Designing a nanobody against dynein light chain roadblock

An arginine on the first helix of dynein light chain roadblock, from Rhabditida, puts a positive charge beside a stretch of hydrophobic strands. Together they form the site for this nanobody. All structures and binding outcomes here come from computer prediction, not from experiment.

Target sequence: MADVEETIKRIQAQKGVVGVIVMDSLGRAIRSTLDEEATNQHSTLLQQLCDKTRGVIRELDASNDLTFVRIRTKKNEIMIVPDRDYLLAVFENLAS

Starting nanobody: QVQLVESGGGMVQPGGSLRLSCAASGFTISNADMSWVRRAPGKGPEWVSDILFGGALIYYADSVKGRFTISRDNAKNTLYLQMNSLKPEDTALYYCVKLPGLFSKEEYSWGQGTQVTVSS

In silico complex, binder last:
Amino acid sequence: MADVEETIKRIQAQKGVVGVIVMDSLGRAIRSTLDEEATNQHSTLLQQLCDKTRGVIRELDASNDLTFVRIRTKKNEIMIVPDRDYLLAVFENLAS
Amino acid sequence: QVQLVESGGGMVQPGGSLRLSCAASGFTISNADMSWVRRAPGKGPEWVSDILFGGALIYYADSVKGRFTISRDNAKNTLYLQMNSLKPEDTALYYCVKLPGLFSKEEYSWGQGTQVTVSS
């Protein structure tokens, strides 16, 4: 009854959420609520960004680790959550 | 072994407030994804709120958004639900739930529930 799909469904159902991607450490999408083209484009780039961000945090303090990245753009917000060997990306419309 | 014990329910007038507590044992609450779920009389379970990934993601059902706040105290290993501006339709048995991790095969763990009754 452990269910990644149920968690993704609850997140996607939140008002303002437009997409959810779960990807592995190589940037391959495992689960996605976006179409194939958008999924592939975002998963590779976001994995690379998260990996570099983790490196920066560890270089600043080797006993620290990245837990969450929140990115606000002109069009949206992107939340990236590293979880063991996987990444969860959540795409939201801008909140007022 | 996982154990969840809810408390803080009771009877309150419309517009009132209650804070539910869920004492957790058998696991560290800061490492877990947690939820509040309620069951109104004669109805199936309704998801109320999630606190996921160490608190990085917090979500609410539309019916409680702006009125309820999920939180936790990691030192006390306790989950909370602050309920403000209560309405009669909030009357339900409220459960604290430990969710499985993203890629875990573990099962959901449920508390016994605490009754909230909103009436004049």
């Amino acid at each position: 009854m452990a269910d990644v799909e149920e968690t993704i469904k609850r997140i996607q159902a939140q008002k303002g959420v437009v997409g959810v991607i779960v990807m592995d450490s190589l940037g391959r999408a495992i689960r996605s609520t976006l179409d194939e083209e958008a999924t592939n484009q975002h998963s590779t780039l976001l994995q690379q960004l998260c990996d570099k961000t983790r490196g920066v945090i560890r270089e600043l303090d080797a006993s620290n680790d990245l837990t969450f990245v929140r990115i606000r753009t002109k069009k949206n917000e992107i939340m990236i959550v590293p979880d063991r060997d996987y990444l969860l990306a959540v795409f939201e419309n801008l909140a007022s | 072994q996982v154990q969840l014990v809810e408390s803080g329910g009771g009877m309150v007038q419309p517009g009132g407030s209650l804070r539910l507590s869920c004492a957790a044992s058998g696991f560290t609450i800061s490492n877990a994804d947690m939820s509040w779920v309620r069951r109104a009389p004669g109805k199936g379970p309704e998801w109320v709120s999630d606190i996921l990934f160490g608190g990085a993601l917090i979500y609410y059902a539309d019916s409680v958004k702006g009125r309820f706040t999920i939180s936790r105290d990691n030192a006390k290993n306790t989950l909370y639900l602050q309920m403000n501006s209560l309405k009669p339709e909030d009357t339900a048995l409220y459960y604290c739930v430990k969710l499985p991790g993203l890629f875990s095969k573990e099962e959901y763990s449920w508390g016994q529930g605490t009754q909230v009754t909103v009436s004049s």

Numbering runs sequentially along each chain, not by an antibody scheme. At the start, binder Asp50 forms a salt bridge with that arginine, target Arg10, while the binder's CDR2 and CDR3 loops cover the helix and strands. Each mutant is built on the best design so far, and its changes are kept only if it improves on that design.

What happens if the binder changes Asp50 to Tyr, Phe103 to Val and Glu106 to Asn? Predicted affinity falls. The mutant has no reliable pose, but it gives up the charge that pairs with target Arg10 and the ring that lies against target Val4, Val22, Ile30 and Tyr86. Either loss could matter.

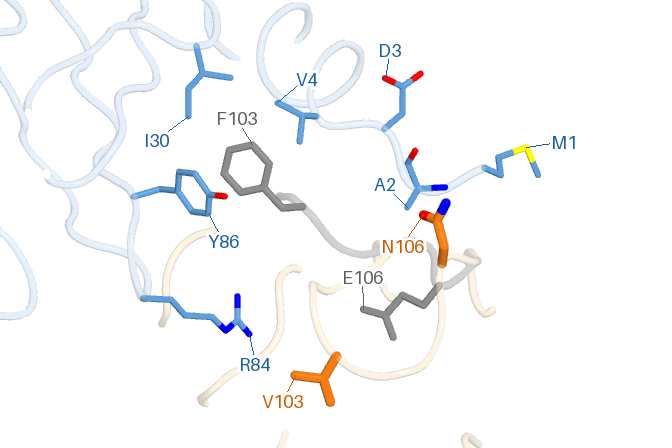
Phe103 to Val and Glu106 to Asn are overlaid on the earlier pose near target Val4 and Tyr86, with old side chains gray, new ones orange and target residues blue. Dashes in these pictures mark polar contacts in a single prediction; the description keeps to bonds found in a majority of the models.

How about Phe53 to Arg, Tyr59 to Pro and Leu99 to Ile? This mutant is predicted to bind worse, and its placement is uncertain. Arginine probably suits target Val81 and Leu88 less than phenylalanine does, and proline lacks the ring that meets target Ile11 and Gln14.

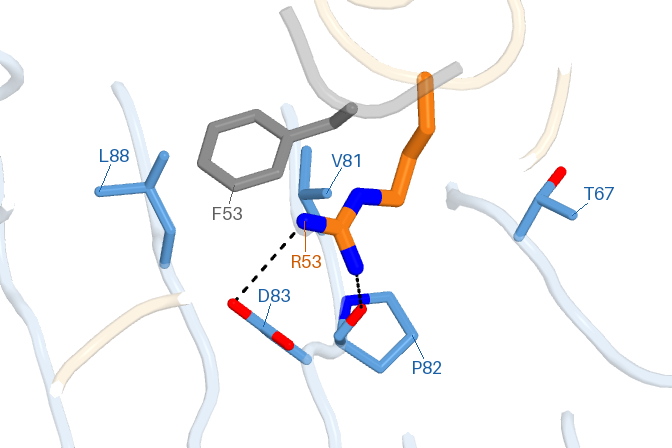
Phe53 to Arg is shown with target Val81, Asp83 and Leu88.

Do Leu52 to Met and Ser104 to Met make a difference? Predicted binding stays about level, so neither is kept. Binder Met104 reaches target Arg84, but Met52 loses the leucine's contact with target Ile11, so gains and losses may cancel.

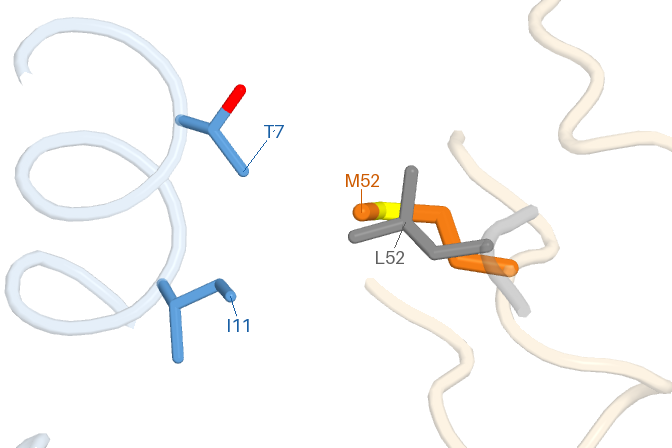
Leu52 to Met is shown with target Thr7 and Ile11.

What follows from Leu57 to Phe, Phe103 to Leu and Tyr108 to Met? The trio is predicted to diminish binding. The original residues touch target Met79, the Val22 patch and Met1 respectively, and without a dependable pose the cause cannot be traced.

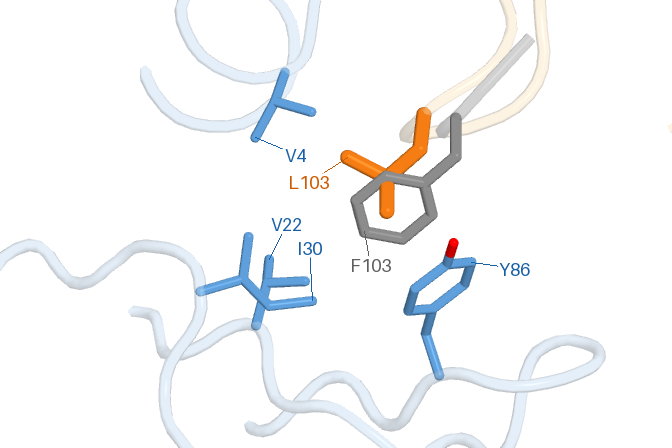
Phe103 to Leu appears beside target Val4, Val22, Ile30 and Tyr86.

And Leu52 to Tyr, Lys105 to Arg and Glu106 to Asp? This mutant comes out ahead in the prediction and becomes the best design so far. Binder Tyr52 keeps the contact with target Ile11 and adds a hydrogen bond to Arg10, as suits a ring with a polar tip. Binder Asp50 trades its salt bridge for a hydrogen bond to target Gln14, and binder Asp62 pairs with target Lys15. The other two new residues make little or no contact, so the tyrosine is the likeliest contributor, though it is not tested alone.

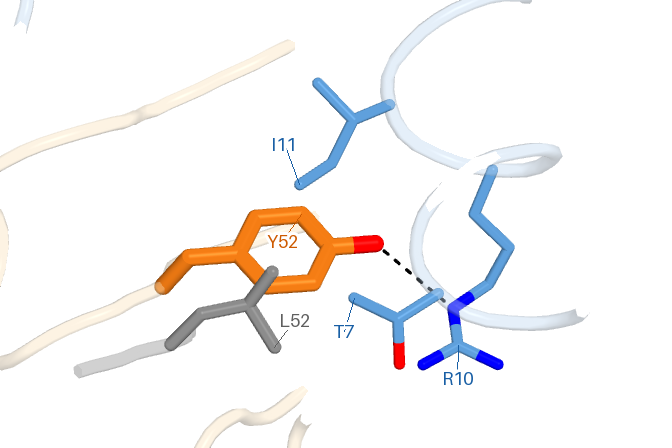
Leu52 to Tyr is shown with target Thr7, Arg10 and Ile11.

What do Ile29 to Phe and Gly55 to Asp do? They are predicted to boost binding, and both carry forward. Neither position steadily touches the target before or after, so direct contacts do not explain the gain, although binder Asp50 recovers its salt bridge with target Arg10.

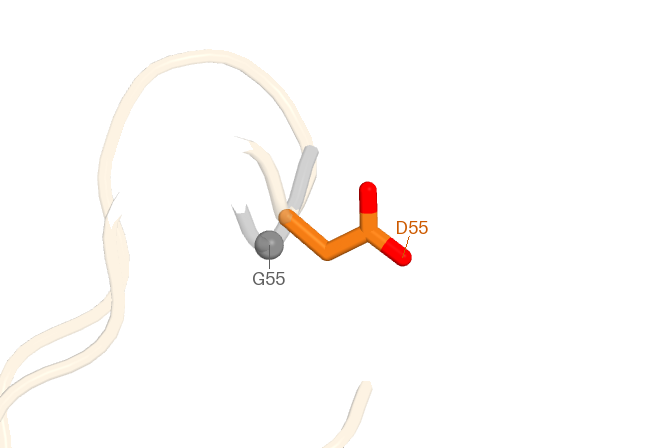
Gly55 to Asp has no target residue close enough to draw.

How does the design take Ala56 to Arg, Leu57 to Phe and Tyr108 to Gln? Predicted affinity falls sharply, leaving no trustworthy pose. Binder Ala56 and Leu57 sit against target Phe68 and Met79, where larger side chains may crowd. The mutant also replaces a tyrosine that by now hydrogen bonds to target Glu6.

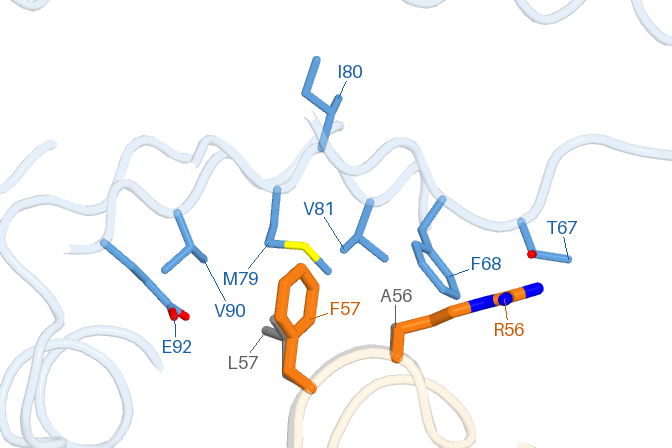
Leu57 to Phe and Ala56 to Arg are overlaid on the earlier pose near target Phe68 and Met79.

What of Ser35 to Asn with Tyr59 to Phe? The mutant is predicted to bind far more weakly and cannot be placed reliably. Phenylalanine lacks the hydroxyl for binder Tyr59's hydrogen bond to target Glu92, a plausible cost, though the change at binder position 35, near target Arg10, may contribute.

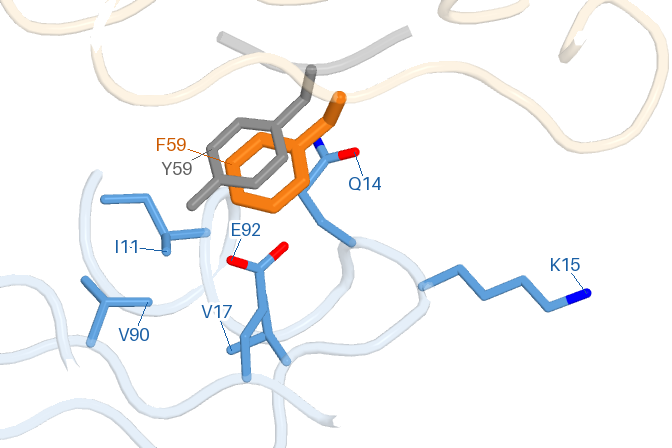
Tyr59 to Phe is shown with target Gln14, Val17 and Glu92.

Where do Ser35 to Thr, Ser104 to Tyr and Arg105 to Gln lead? The mutant comes out far behind in the prediction. Binder Tyr104 gains a hydrogen bond to target Arg84, but position 105 loses its packing against target Ala2. Binder Asp106 also ends up near target Asp3, where like charges may repel.

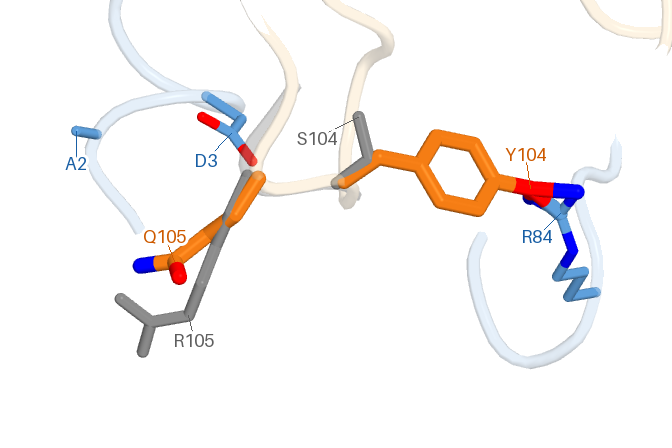
Ser104 to Tyr and Arg105 to Gln appear with target Ala2, Asp3 and Arg84.

What if the changes are Ser35 to Tyr and Leu99 to Glu? Predicted affinity falls steeply, and no clear pose emerges. Binder Leu99 rests against target Arg10. Glutamate could in principle pair with that arginine, but it sacrifices hydrophobic surface, and a tyrosine may not fit in the serine's place.

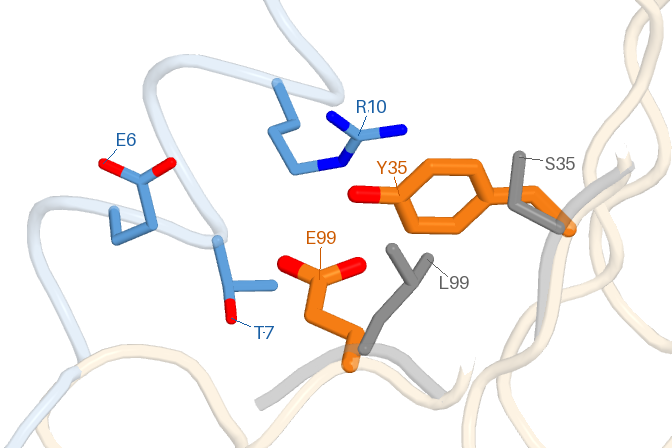
Leu99 to Glu and Ser35 to Tyr are overlaid on the earlier pose near target Glu6, Thr7 and Arg10.

How do Ala56 to Asp and Phe103 to Arg fare? They are predicted to diminish binding greatly. The pose is unresolved, but both put charges where the binder meets hydrophobic side chains, including target Phe68 and Val22, and burying an unpaired charge is usually costly.

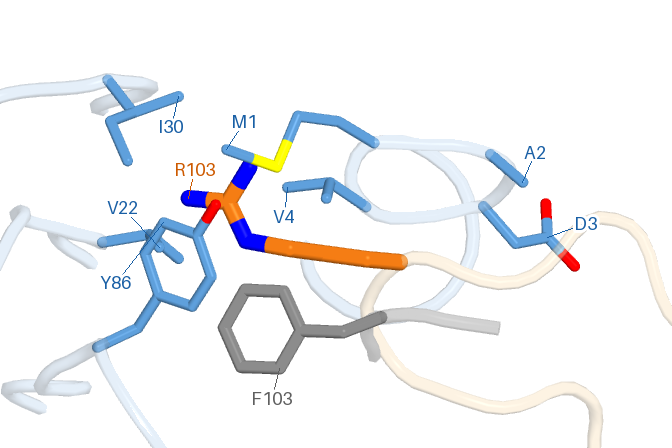
Phe103 to Arg is overlaid on the earlier pose near target Val4, Val22 and Tyr86.

What about Ala56 to Arg and Leu57 to Phe again, now with Phe103 to Leu? This mutant is predicted to bind far worse, with no settled pose. The repeated pair casts suspicion on bulk or charge beside target Phe68 and Met79, without isolating either change.

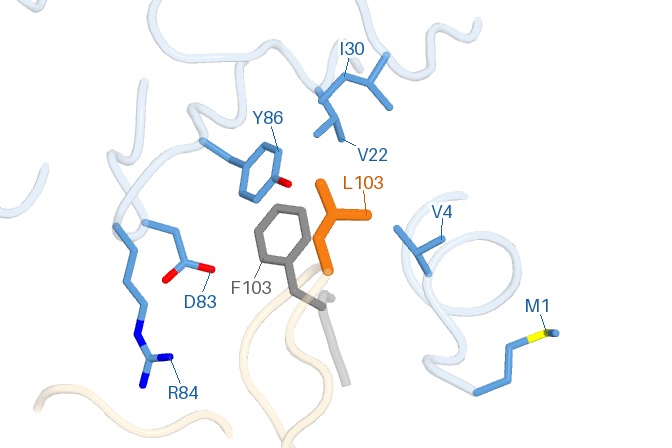
Phe103 to Leu is shown with target Val4, Val22 and Tyr86.

Which way do Tyr59 to Arg and Tyr108 to Ala move things? Predicted affinity falls a long way. The two tyrosines hydrogen bond to target Glu92 and Glu6 and also provide packing. The mutant's placement is uncertain, but a positive charge apparently cannot make up for losing both.

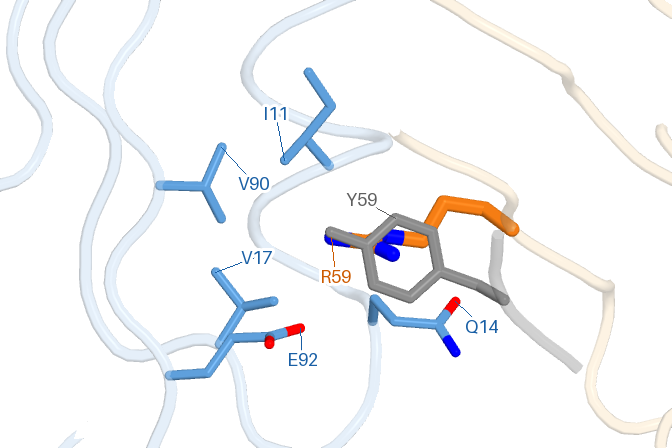
Tyr59 to Arg appears beside target Gln14, Val17 and Glu92.

What comes of Ser35 to Gln, Tyr59 to His and Ser104 to Asn? The mutant is predicted to bind much more weakly and lacks a dependable pose. Histidine may be too short to reach target Glu92, though binder Ser35 is again enlarged at the same time.

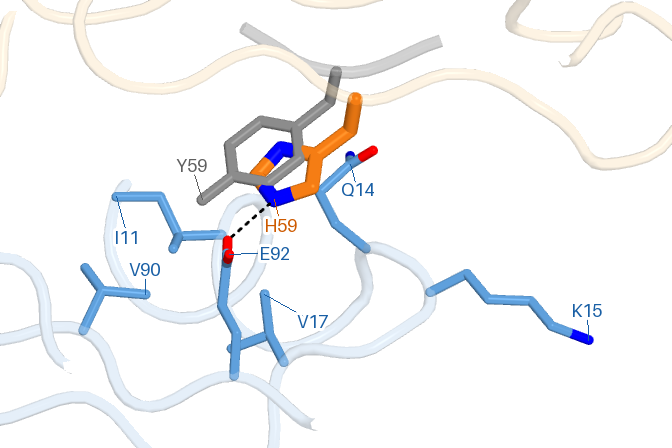
Tyr59 to His is shown with target Gln14, Val17 and Glu92.

And Leu102 to Ile, Phe103 to Leu and Tyr108 to Ala? This mutant lands far behind in the prediction, with no reliable placement. Binder Leu102 and Phe103 both lie against target Val4, and reshaping them while removing the bond to target Glu6 may leave CDR3 poorly anchored.

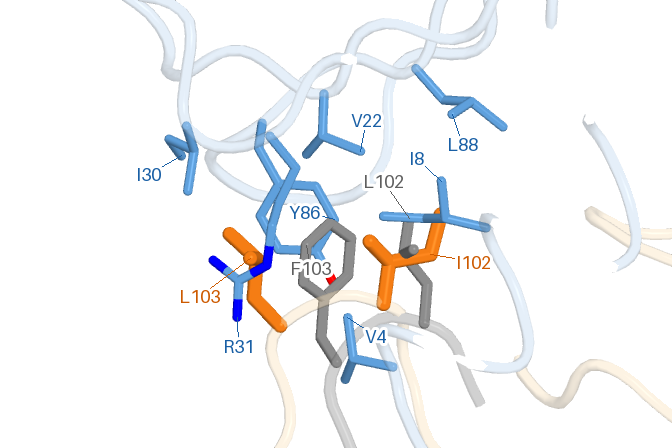
Leu102 to Ile and Phe103 to Leu appear with target Val4, Val22 and Tyr86.

What happens with Asn31 to Asp, Asp33 to Phe and Phe103 to Leu? The mutant is predicted to bind far more tightly and becomes the best design so far. Two CDR1 positions with no steady contact now join in: Asp31 forms a salt bridge with target Arg84, and Phe33 lies against target Thr7. Binder Leu103 keeps only target Tyr86, while binder Leu102 moves from target Val4 to Val22 and binder Arg105 takes over at Val4. Leu103 also appears in losing mutants, so it may simply be tolerated in this company.

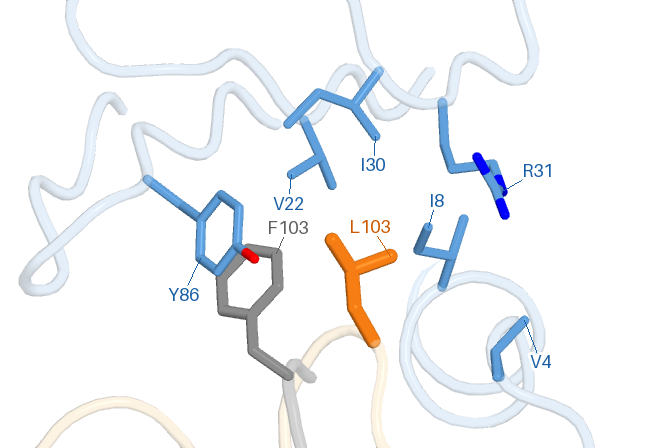
Phe103 to Leu is shown near target Val4, Val22 and Tyr86, with the old binder overlaid on the new pose.

How does this design respond to Tyr52 to Ile, Ala56 to Val and Tyr108 to Leu? Predicted affinity falls sharply, and the pose shifts. These positions lose their hydrogen bonds to target Arg10, Arg70 and Glu6 respectively, which suggests that hydrophobic packing alone is a poor substitute.

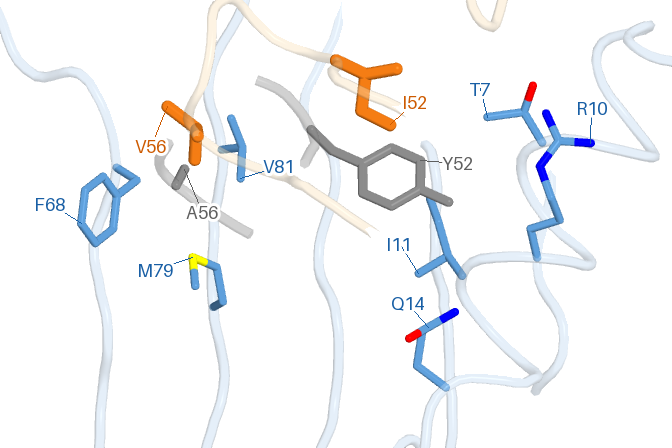
Ala56 to Val and Tyr52 to Ile appear with target Arg10, Ile11 and Phe68.

What of Phe33 to Tyr, Ala56 to Val and Pro100 to Ala? The mutant is predicted to bind much worse, and its pose is uncertain. Valine may crowd target Phe68, and losing the proline may loosen the loop that meets target Ala2 and Thr7.

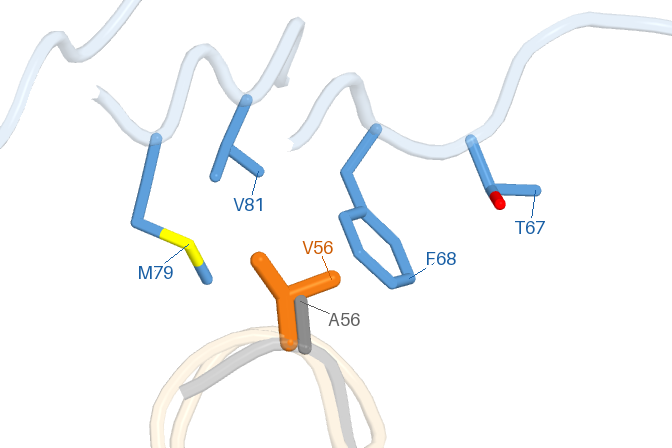
Ala56 to Val is overlaid on the earlier pose near target Phe68 and Met79.

The best design overall carries Ile29 to Phe, Asn31 to Asp, Asp33 to Phe, Leu52 to Tyr, Gly55 to Asp, Phe103 to Leu, Lys105 to Arg and Glu106 to Asp. It is predicted to bind far better than the start, with a confidently modelled interface.

Its sequence: QVQLVESGGGMVQPGGSLRLSCAASGFTFSDAFMSWVRRAPGKGPEWVSDIYFGDALIYYADSVKGRFTISRDNAKNTLYLQMNSLKPEDTALYYCVKLPGLLSRDEYSWGQGTQVTVSS

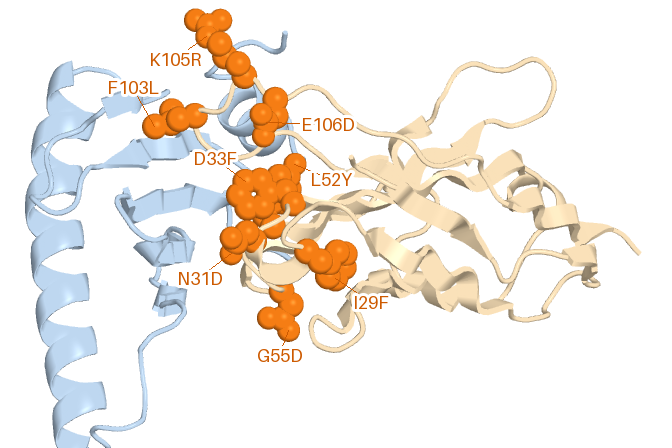
The final complex shows the target in pale blue and the binder in pale orange, with side chains that differ from the start as orange spheres.

Along the target's helix, the predictions favor a binder that combines packing with polar bonds: an acid at 50 and tyrosines at 52 and 108 around target Arg10, with another tyrosine at 59 reaching target Glu92. Over the strands they favor hydrophobic binder residues, namely Phe53, a small Ala56, Leu57, Leu102 and leucine or phenylalanine at 103. Binder acids at 31 and 62 complement target Arg84 and Lys15, and a ring at 33 covers target Thr7. Because the changes come in groups, these preferences are inferences. With that caution, the predictions argue against charging the hydrophobic contacts, enlarging binder Ser35 or Ala56, and replacing the hydrogen-bonding tyrosines.